User: A leucine sits in a target loop, with a glycine and a glutamate following it. What protein is this, and what binds there?

Model: The target is a bacterial BRCT domain-containing protein, and the candidate binder is a helical minibinder. Every structure and outcome here is a computed prediction, not a laboratory measurement.

User: These are the sequences.

Target: MNPELSSQGSSIKRIGNPAGKLLGEVIVFTGALNLTRNEAANLAADLGCSVDQNVTKKTTILVVGSQDSHKLAGNEKSSKHRKAEQLIASGQNIKIIYEHDFQELVSTL

Starting binder: SNYTKKVIKRLKAINKLLIKILKSIRKKVGSKKIKKRISDLIAMLEAMIDILNSGYTPAQKEQRVSNVLDTMVAYIKAALAEQ

Predicted complex (target, then binder):
């Protein structure tokens, strides 16, 4: 696996580590993170998550950046965040978490 | 439904048989690189069994098993490209 080679330009796609505890999870990042996108993607892939650029029918986790946590009143949601909420309303199991929750997940697994 | 339960049972049985033969092949292989690849495949097959045995709803199982299969395909393609 070459996770570093998949980080060209706007692409952050990763193949999850087969030995990771979160194999089968598909994660998408949105908003302004304290971590770089590459750092976040590499950490997620090491845990077994596949990392996608966009929210799709495959997505199981959406991570919202810390800056966006201040804007959760619905006024400034990203298009990815709105797409995830649309899919949840239609029955898809997506967990929306904040960047600090993601970092806690990384430290405990 | 009875159909869905039968398909899940067959999927678990196939995965268990694949794990058994992959473990046998791994014992006979000398290359550490190939042993690692076999171990990774076994881990992904075991993850699918774990998901299917879980308390997830059928839709959640389908989604996560499908995601593991996508990871497996990508892994195999990457491994083949290294030859």
């Amino acid at each position: 696996m070459n996770p570093e080679l998949s980080s060209q330009g706007s692409s952050i796609k990763r193949i999850g580590n087969p030995a990771g505890k979160l194999l089968g999870e598909v994660i998408v990042f949105t908003g302004a993170l304290n971590l770089t996108r590459n750092e976040a993607a590499n950490l997620a892939a090491d845990l077994g998550c596949s990392v996608d650029q966009n929210v799709t029918k495959k997505t199981t986790i959406l991570v919202v950046g810390s800056q966006d946590s201040h804007k959760l009143a619905g006024n400034e949601k990203s298009s990815k965040h709105r797409k995830a909420e649309q899919l949840i309303a239609s029955g898809q199991n997506i967990k929306i978490i904040y960047e600090h929750d993601f970092q806690e997940l990384v430290s405990t697994l | 439904s009875n159909y869905t339960k039968k398909v899940i049972k067959r999927l678990k049985a196939i995965n268990k048989l694949l794990i058994k033969i992959l473990k046998s092949i791994r014992k006979k292989v000398g290359s550490k690189k190939i042993k690692k690849r076999i171990s990774d495949l076994i881990a992904m097959l075991e993850a699918m069994i774990d998901i299917l045995n879980s308390g997830y709803t059928p839709a959640q199982k389908e989604q996560r098993v499908s995601n593991v299969l996508d990871t497996m395909v990508a892994y195999i393609k990457a491994a083949l490209a290294e030859q």

The starting binder is the first baseline. Would changing its Ala43 to Trp, Gln60 to Tyr, Thr71 to His and Ala74 to Ile hurt its grip?

Model: Yes, predicted binding weakens. His71 reaches the target's Gly16 backbone but gives up threonine's hydrogen bond to Ser50. Tyr60 moves from the target's Asn93 to Glu25, Trp43 rests on Pro18 and Ala19, and Ile74 keeps alanine's contact with Ile15. The binder's Arg64 also loses its bond to Asn93, so the new contacts may not repay the losses.

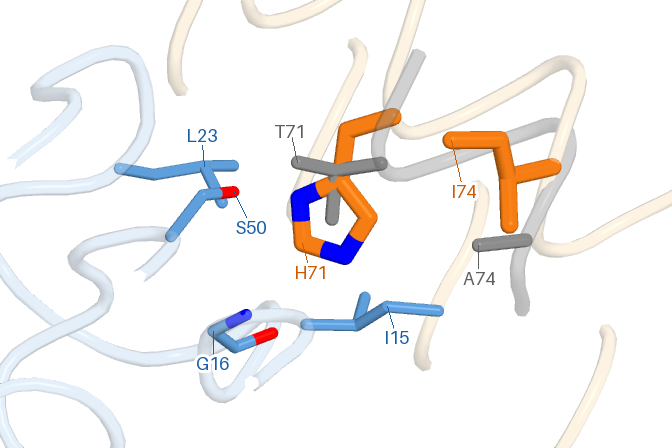
Thr71 to His and Ala74 to Ile near Ile15, Gly16, Leu23 and Ser50, with old side chains gray, new ones orange and target residues blue. The close-ups each come from a single predicted structure, whose polar contacts are dashed; the text counts only contacts that most of the models share.

User: Is binding stronger or weaker with Tyr56 to His and Arg64 to Glu?

Model: Weaker, by prediction. Arg64, on the third helix, forms a salt bridge with the target's Glu25 and touches Thr60 and Asn93. Glutamate keeps none of this and probably repels Glu25. Position 56, in a loop, only grazes the target either way.

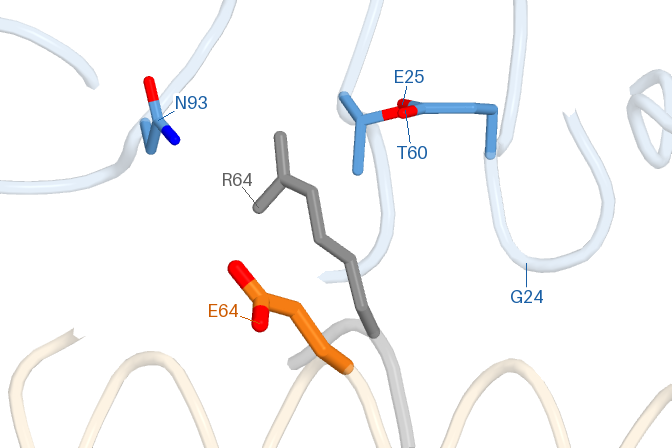
Arg64 to Glu beside the target's Gly24, Glu25, Thr60 and Asn93.

User: How would you classify Gln63 to Asn, Asn67 to Arg, Val68 to Leu and Thr71 to Leu?

Model: Strongly affinity-reducing in prediction, with no reliable placement on the target. In the baseline, Gln63 hydrogen-bonds to the target's Lys57 backbone, Asn67 to the backbones of Gly24 and Lys58, and Thr71 to Ser50, while Val68 lies against Leu23. Three larger side chains may crowd this close-fitting face.

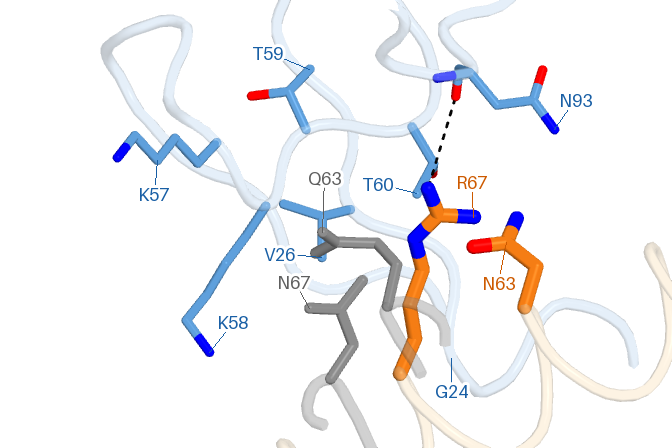
Asn67 to Arg and Gln63 to Asn near the target's Gly24, Val26, Lys57 and Lys58.

User: Do Asp40 to Asn, Val68 to Arg, Ala74 to Lys and Tyr75 to His make a stronger or weaker candidate?

Model: Much weaker, it seems, as no convincing complex is predicted. Asp40 and Tyr75 ordinarily touch the target's Pro18, Val68 its Leu23 and Ala74 its Ile15. Long, charged side chains plausibly suit this nonpolar patch poorly, though no single change can be blamed.

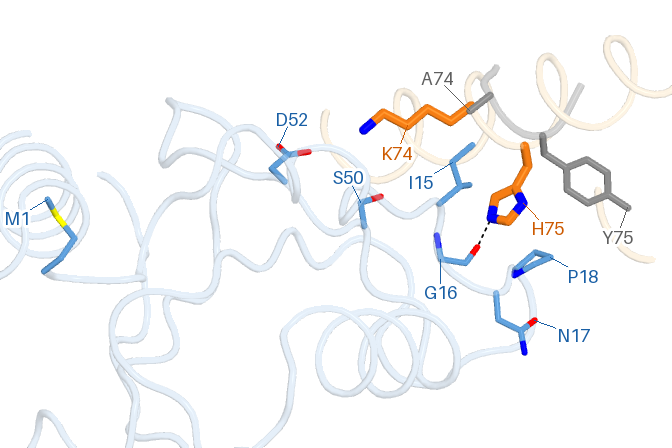
Tyr75 to His and Ala74 to Lys near the target's Ile15, Gly16 and Pro18.

User: Do Arg64 to Glu and Val68 to Asp hold the target more firmly?

Model: No, far less firmly in prediction, and the binder's position becomes uncertain. Besides removing the salt bridge to the target's Glu25, this replaces a nonpolar contact on Leu23 with a charge that is probably costly to bury.

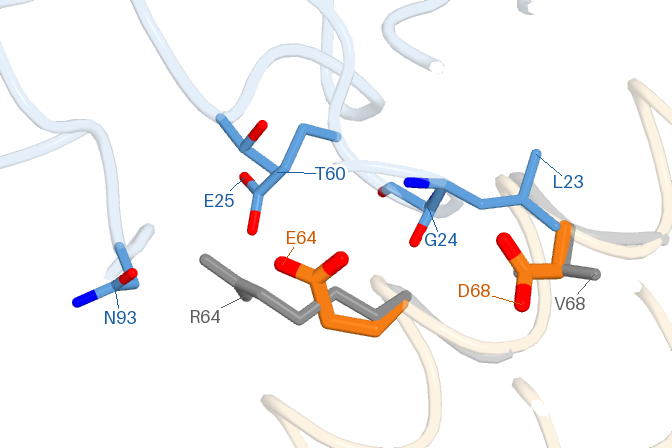
Arg64 to Glu and Val68 to Asp, laid onto the baseline's pose, near the target's Leu23 and Glu25.

User: Would Arg64 to Asn with Val68 to Leu bind better or worse?

Model: Far worse, the prediction says, again without a dependable pose. Asparagine is short and uncharged, so it cannot reproduce the bridge to the target's Glu25. Leucine stays nonpolar but may fit against the target's Leu23 less well than valine.

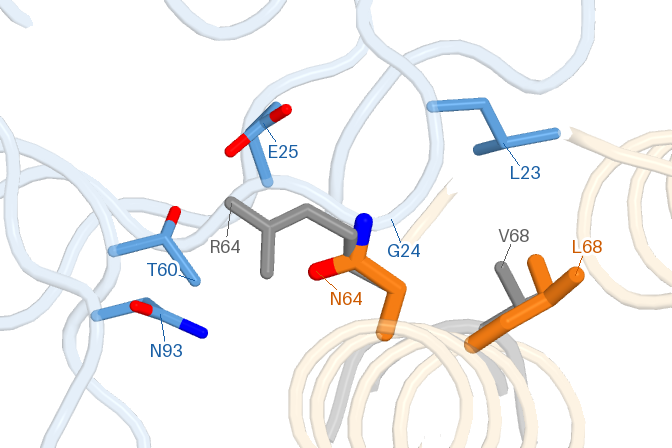
Arg64 to Asn and Val68 to Leu near the target's Leu23, Glu25 and Thr60.

User: Would Arg37 to Tyr and Gln63 to Leu hurt the grip?

Model: No, predicted binding improves, and both enter the baseline. Leu63 gives up the hydrogen bond to the target's Lys57 backbone and lies against Lys58 and Thr60, whose carbon atoms can offer nonpolar contact. The binder's Tyr56 and Gln60 gain hydrogen bonds to Glu25 and Asn93, respectively. Position 37 stays off the interface, making Leu63 the likelier contributor.

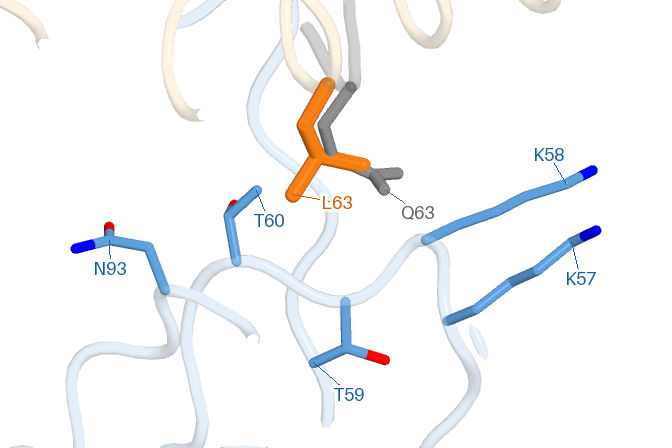
Gln63 to Leu beside the target's Lys57, Lys58 and Thr60.

User: Stronger or weaker with Arg64 to Tyr and Thr71 to Trp?

Model: Much weaker in prediction, with no trustworthy complex. The salt bridge to the target's Glu25 and the hydroxyl that bonds to Ser50 are both removed, and the bulky rings may not fit in their place.

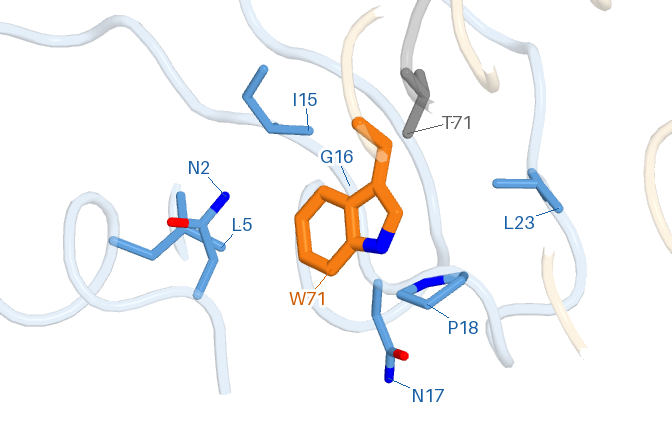
Thr71 to Trp near the target's Ile15, Gly16, Pro18 and Leu23.

User: Are Ala43 to Val and Arg64 to Ile together affinity-enhancing, affinity-reducing or neutral?

Model: Affinity-reducing, as modelled. Val43 sits more snugly than alanine on the target's Pro18 and Ala19, but Ile64 touches only Gly24, abandoning Glu25, Thr60 and Asn93. The binder's Gln60 and Thr71 also lose their hydrogen bonds. Extra packing apparently cannot replace these polar links.

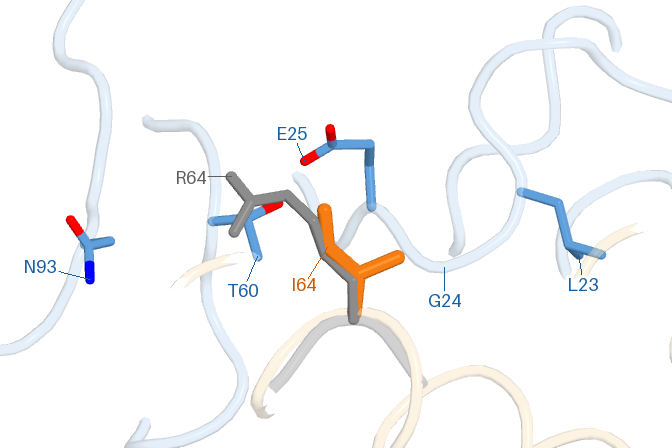
Arg64 to Ile near the target's Gly24, Glu25, Thr60 and Asn93.

User: What kind of candidate comes from Val7 to Thr and Asn15 to Leu?

Model: A stronger one, by prediction, so both are kept. These first-helix positions make no lasting target contact before or after, so contacts do not explain the gain. Leucine favors helices more than asparagine does and might steady the fold.

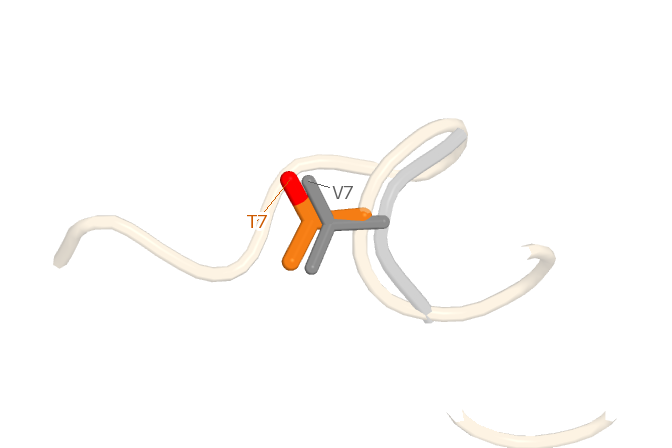
Val7 to Thr, with no target residue close enough to draw.

User: Is the target held more firmly with Arg10 to Thr, Gly55 to Val, Leu69 to Phe and Tyr75 to His?

Model: Yes, the predicted hold is firmer, and all four join the baseline. His75 keeps tyrosine's contact with the target's Pro18, adds Ile15 and hydrogen-bonds to the Gly16 backbone. The other three make no sustained target contact. Histidine is a plausible but unproven cause, and its earlier appearance in a weaker design may reflect the changes accompanying it there.

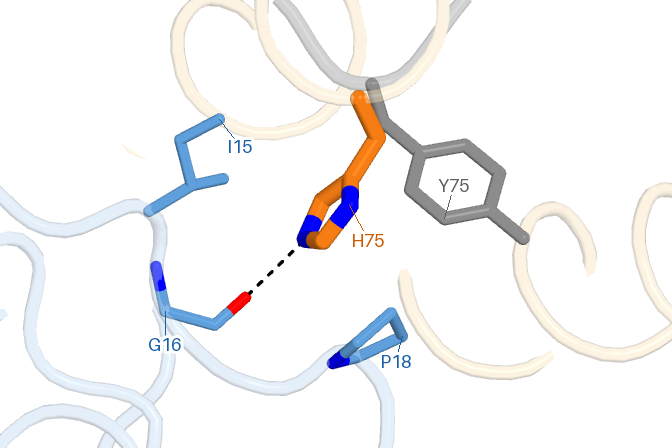
Tyr75 to His beside the target's Ile15, Gly16 and Pro18.

User: Better or worse with Ala47 to Glu, Gln60 to His, Leu63 to Thr and Ala78 to Pro?

Model: Far worse than the baseline, with no credible pose predicted. Glu47 puts a charge where alanine meets the target's Leu23. The changes also replace Gln60, which bonds to Asn93, and Leu63, which covers Lys58 and Thr60. Pro78 could distort the third helix.

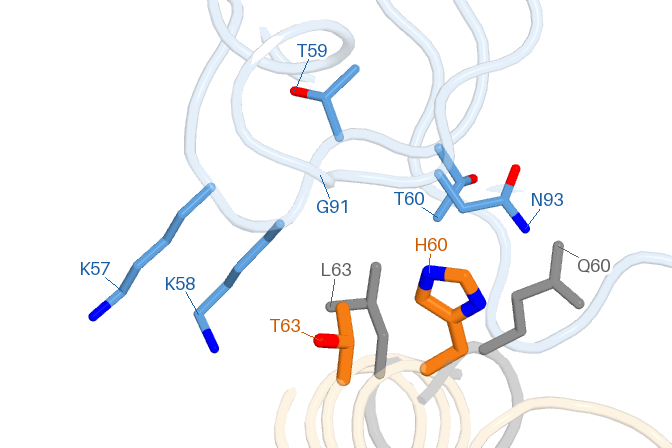
Leu63 to Thr and Gln60 to His near the target's Lys58, Thr60 and Asn93.

User: Would Met44 to Phe, Leu63 to Val, Val68 to Ala and Ala74 to Ile hurt the grip?

Model: Yes, predicted binding weakens greatly. Phe44 keeps the target's Leu23 but loses Pro18, as does the binder's Asp40, and the shorter Val63 hardly reaches Lys58 and Thr60. Ala68 and Ile74 retain Leu23 and Ile15, respectively. Every replacement is nonpolar, which suggests that shape and reach matter too.

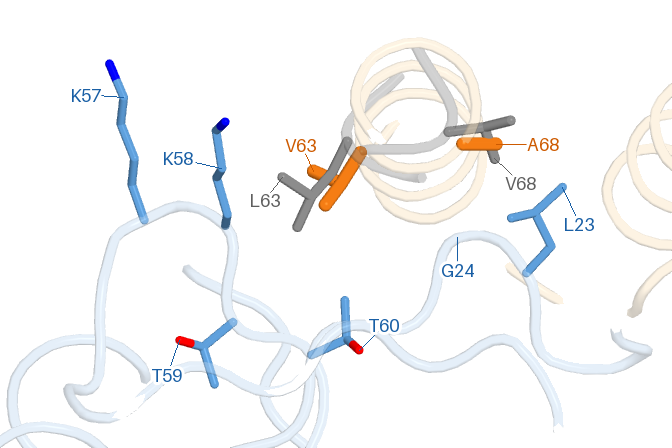
Leu63 to Val and Val68 to Ala near the target's Leu23, Lys58 and Thr60.

User: Stronger or weaker with Ala47 to Gly and Tyr56 to Leu?

Model: Neither; predicted binding is about equal, and the baseline stands. Gly47 only brushes the target's Leu23, and Leu56 loses tyrosine's hydrogen bond to Glu25. The binder's Arg64 shifts from Thr60 to lie against Glu25 and bond to the Leu23 backbone, perhaps compensating.

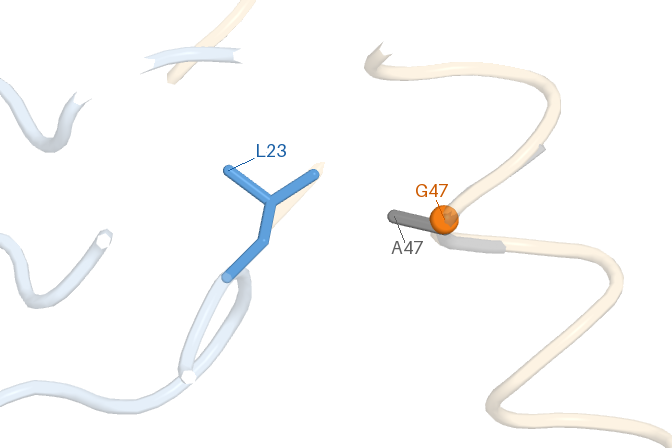
Ala47 to Gly beside the target's Leu23.

User: How would you classify Asn67 to Gln and Ala74 to Gln?

Model: Strongly affinity-reducing, as modelled. Gln67 bonds to the target's Ser50 in place of the Gly24 and Lys58 backbones, while Gln74 still touches Ile15. The binder's Met44 loses Leu23, and its Leu63 loses Thr60. Glutamine's extra carbon probably carries the amide past the backbone groups that asparagine bridges.

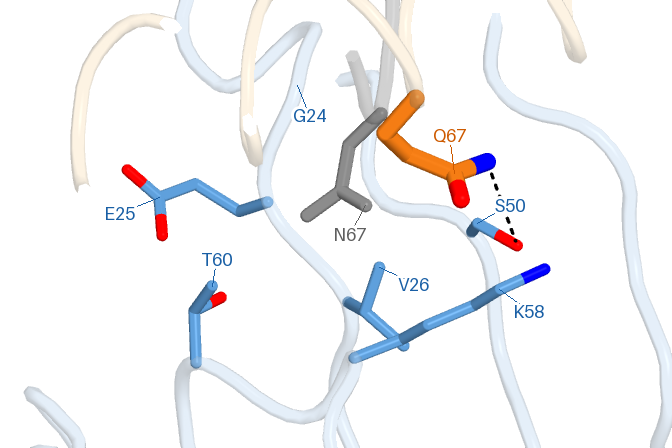
Asn67 to Gln near the target's Gly24, Val26, Ser50 and Lys58.

User: Do Arg64 to Ile and Asp70 to Glu make a stronger or weaker candidate?

Model: Much weaker, the prediction suggests. Glu70 preserves aspartate's salt bridge to the target's Lys58, but Ile64 again touches only Gly24, and the binder's Tyr56 and Gln60 lose their bonds to Glu25 and Asn93. Losing arginine is the likelier cause.

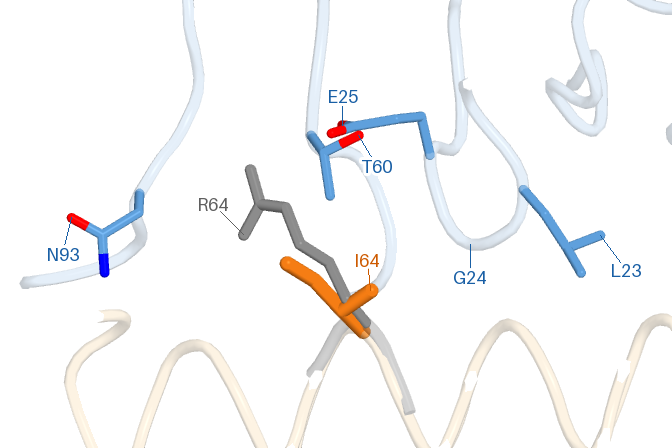
Arg64 to Ile beside the target's Leu23, Gly24, Glu25 and Thr60.

User: Which design is best overall?

Model: The baseline carrying Thr7, Thr10, Leu15, Tyr37, Val55, Leu63, Phe69 and His75. It is predicted to bind far better than the starting binder, with a confidently modelled interface.

Final binder: SNYTKKTIKTLKAILKLLIKILKSIRKKVGSKKIKKYISDLIAMLEAMIDILNSVYTPAQKELRVSNVFDTMVAHIKAALAEQ

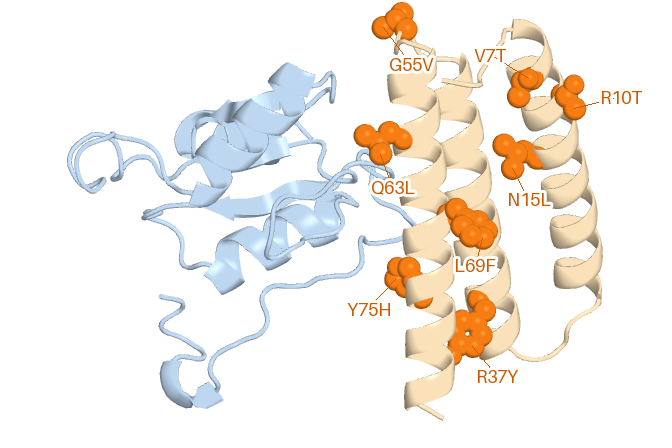
The final complex, with the target pale blue, the binder pale orange and side chains that differ from the start as orange spheres.

User: What does this target want from a binder?

Model: The predictions favor polar anchors along the binder's third helix: Arg64 paired with the target's Glu25, Asp70 with Lys58, a short Asn67 amide bridging the Gly24 and Lys58 backbones, a small Thr71 hydroxyl on Ser50, and Gln60 on Asn93.

They also favor well-fitted packing: the binder's Met44 and Val68 on the target's Leu23, Leu63 across Lys58 and Thr60, a small Ala74 on Ile15, and His75 against Ile15 and Pro18 while bonding to the Gly16 backbone. The binder's Ala47 and Tyr56 contacts appear more dispensable.

They disfavor replacing Arg64 or Val68, enlarging positions 67 or 71, shortening Leu63, and placing charges against the target's Leu23. Since every design combines changes, each single-position preference remains an inference.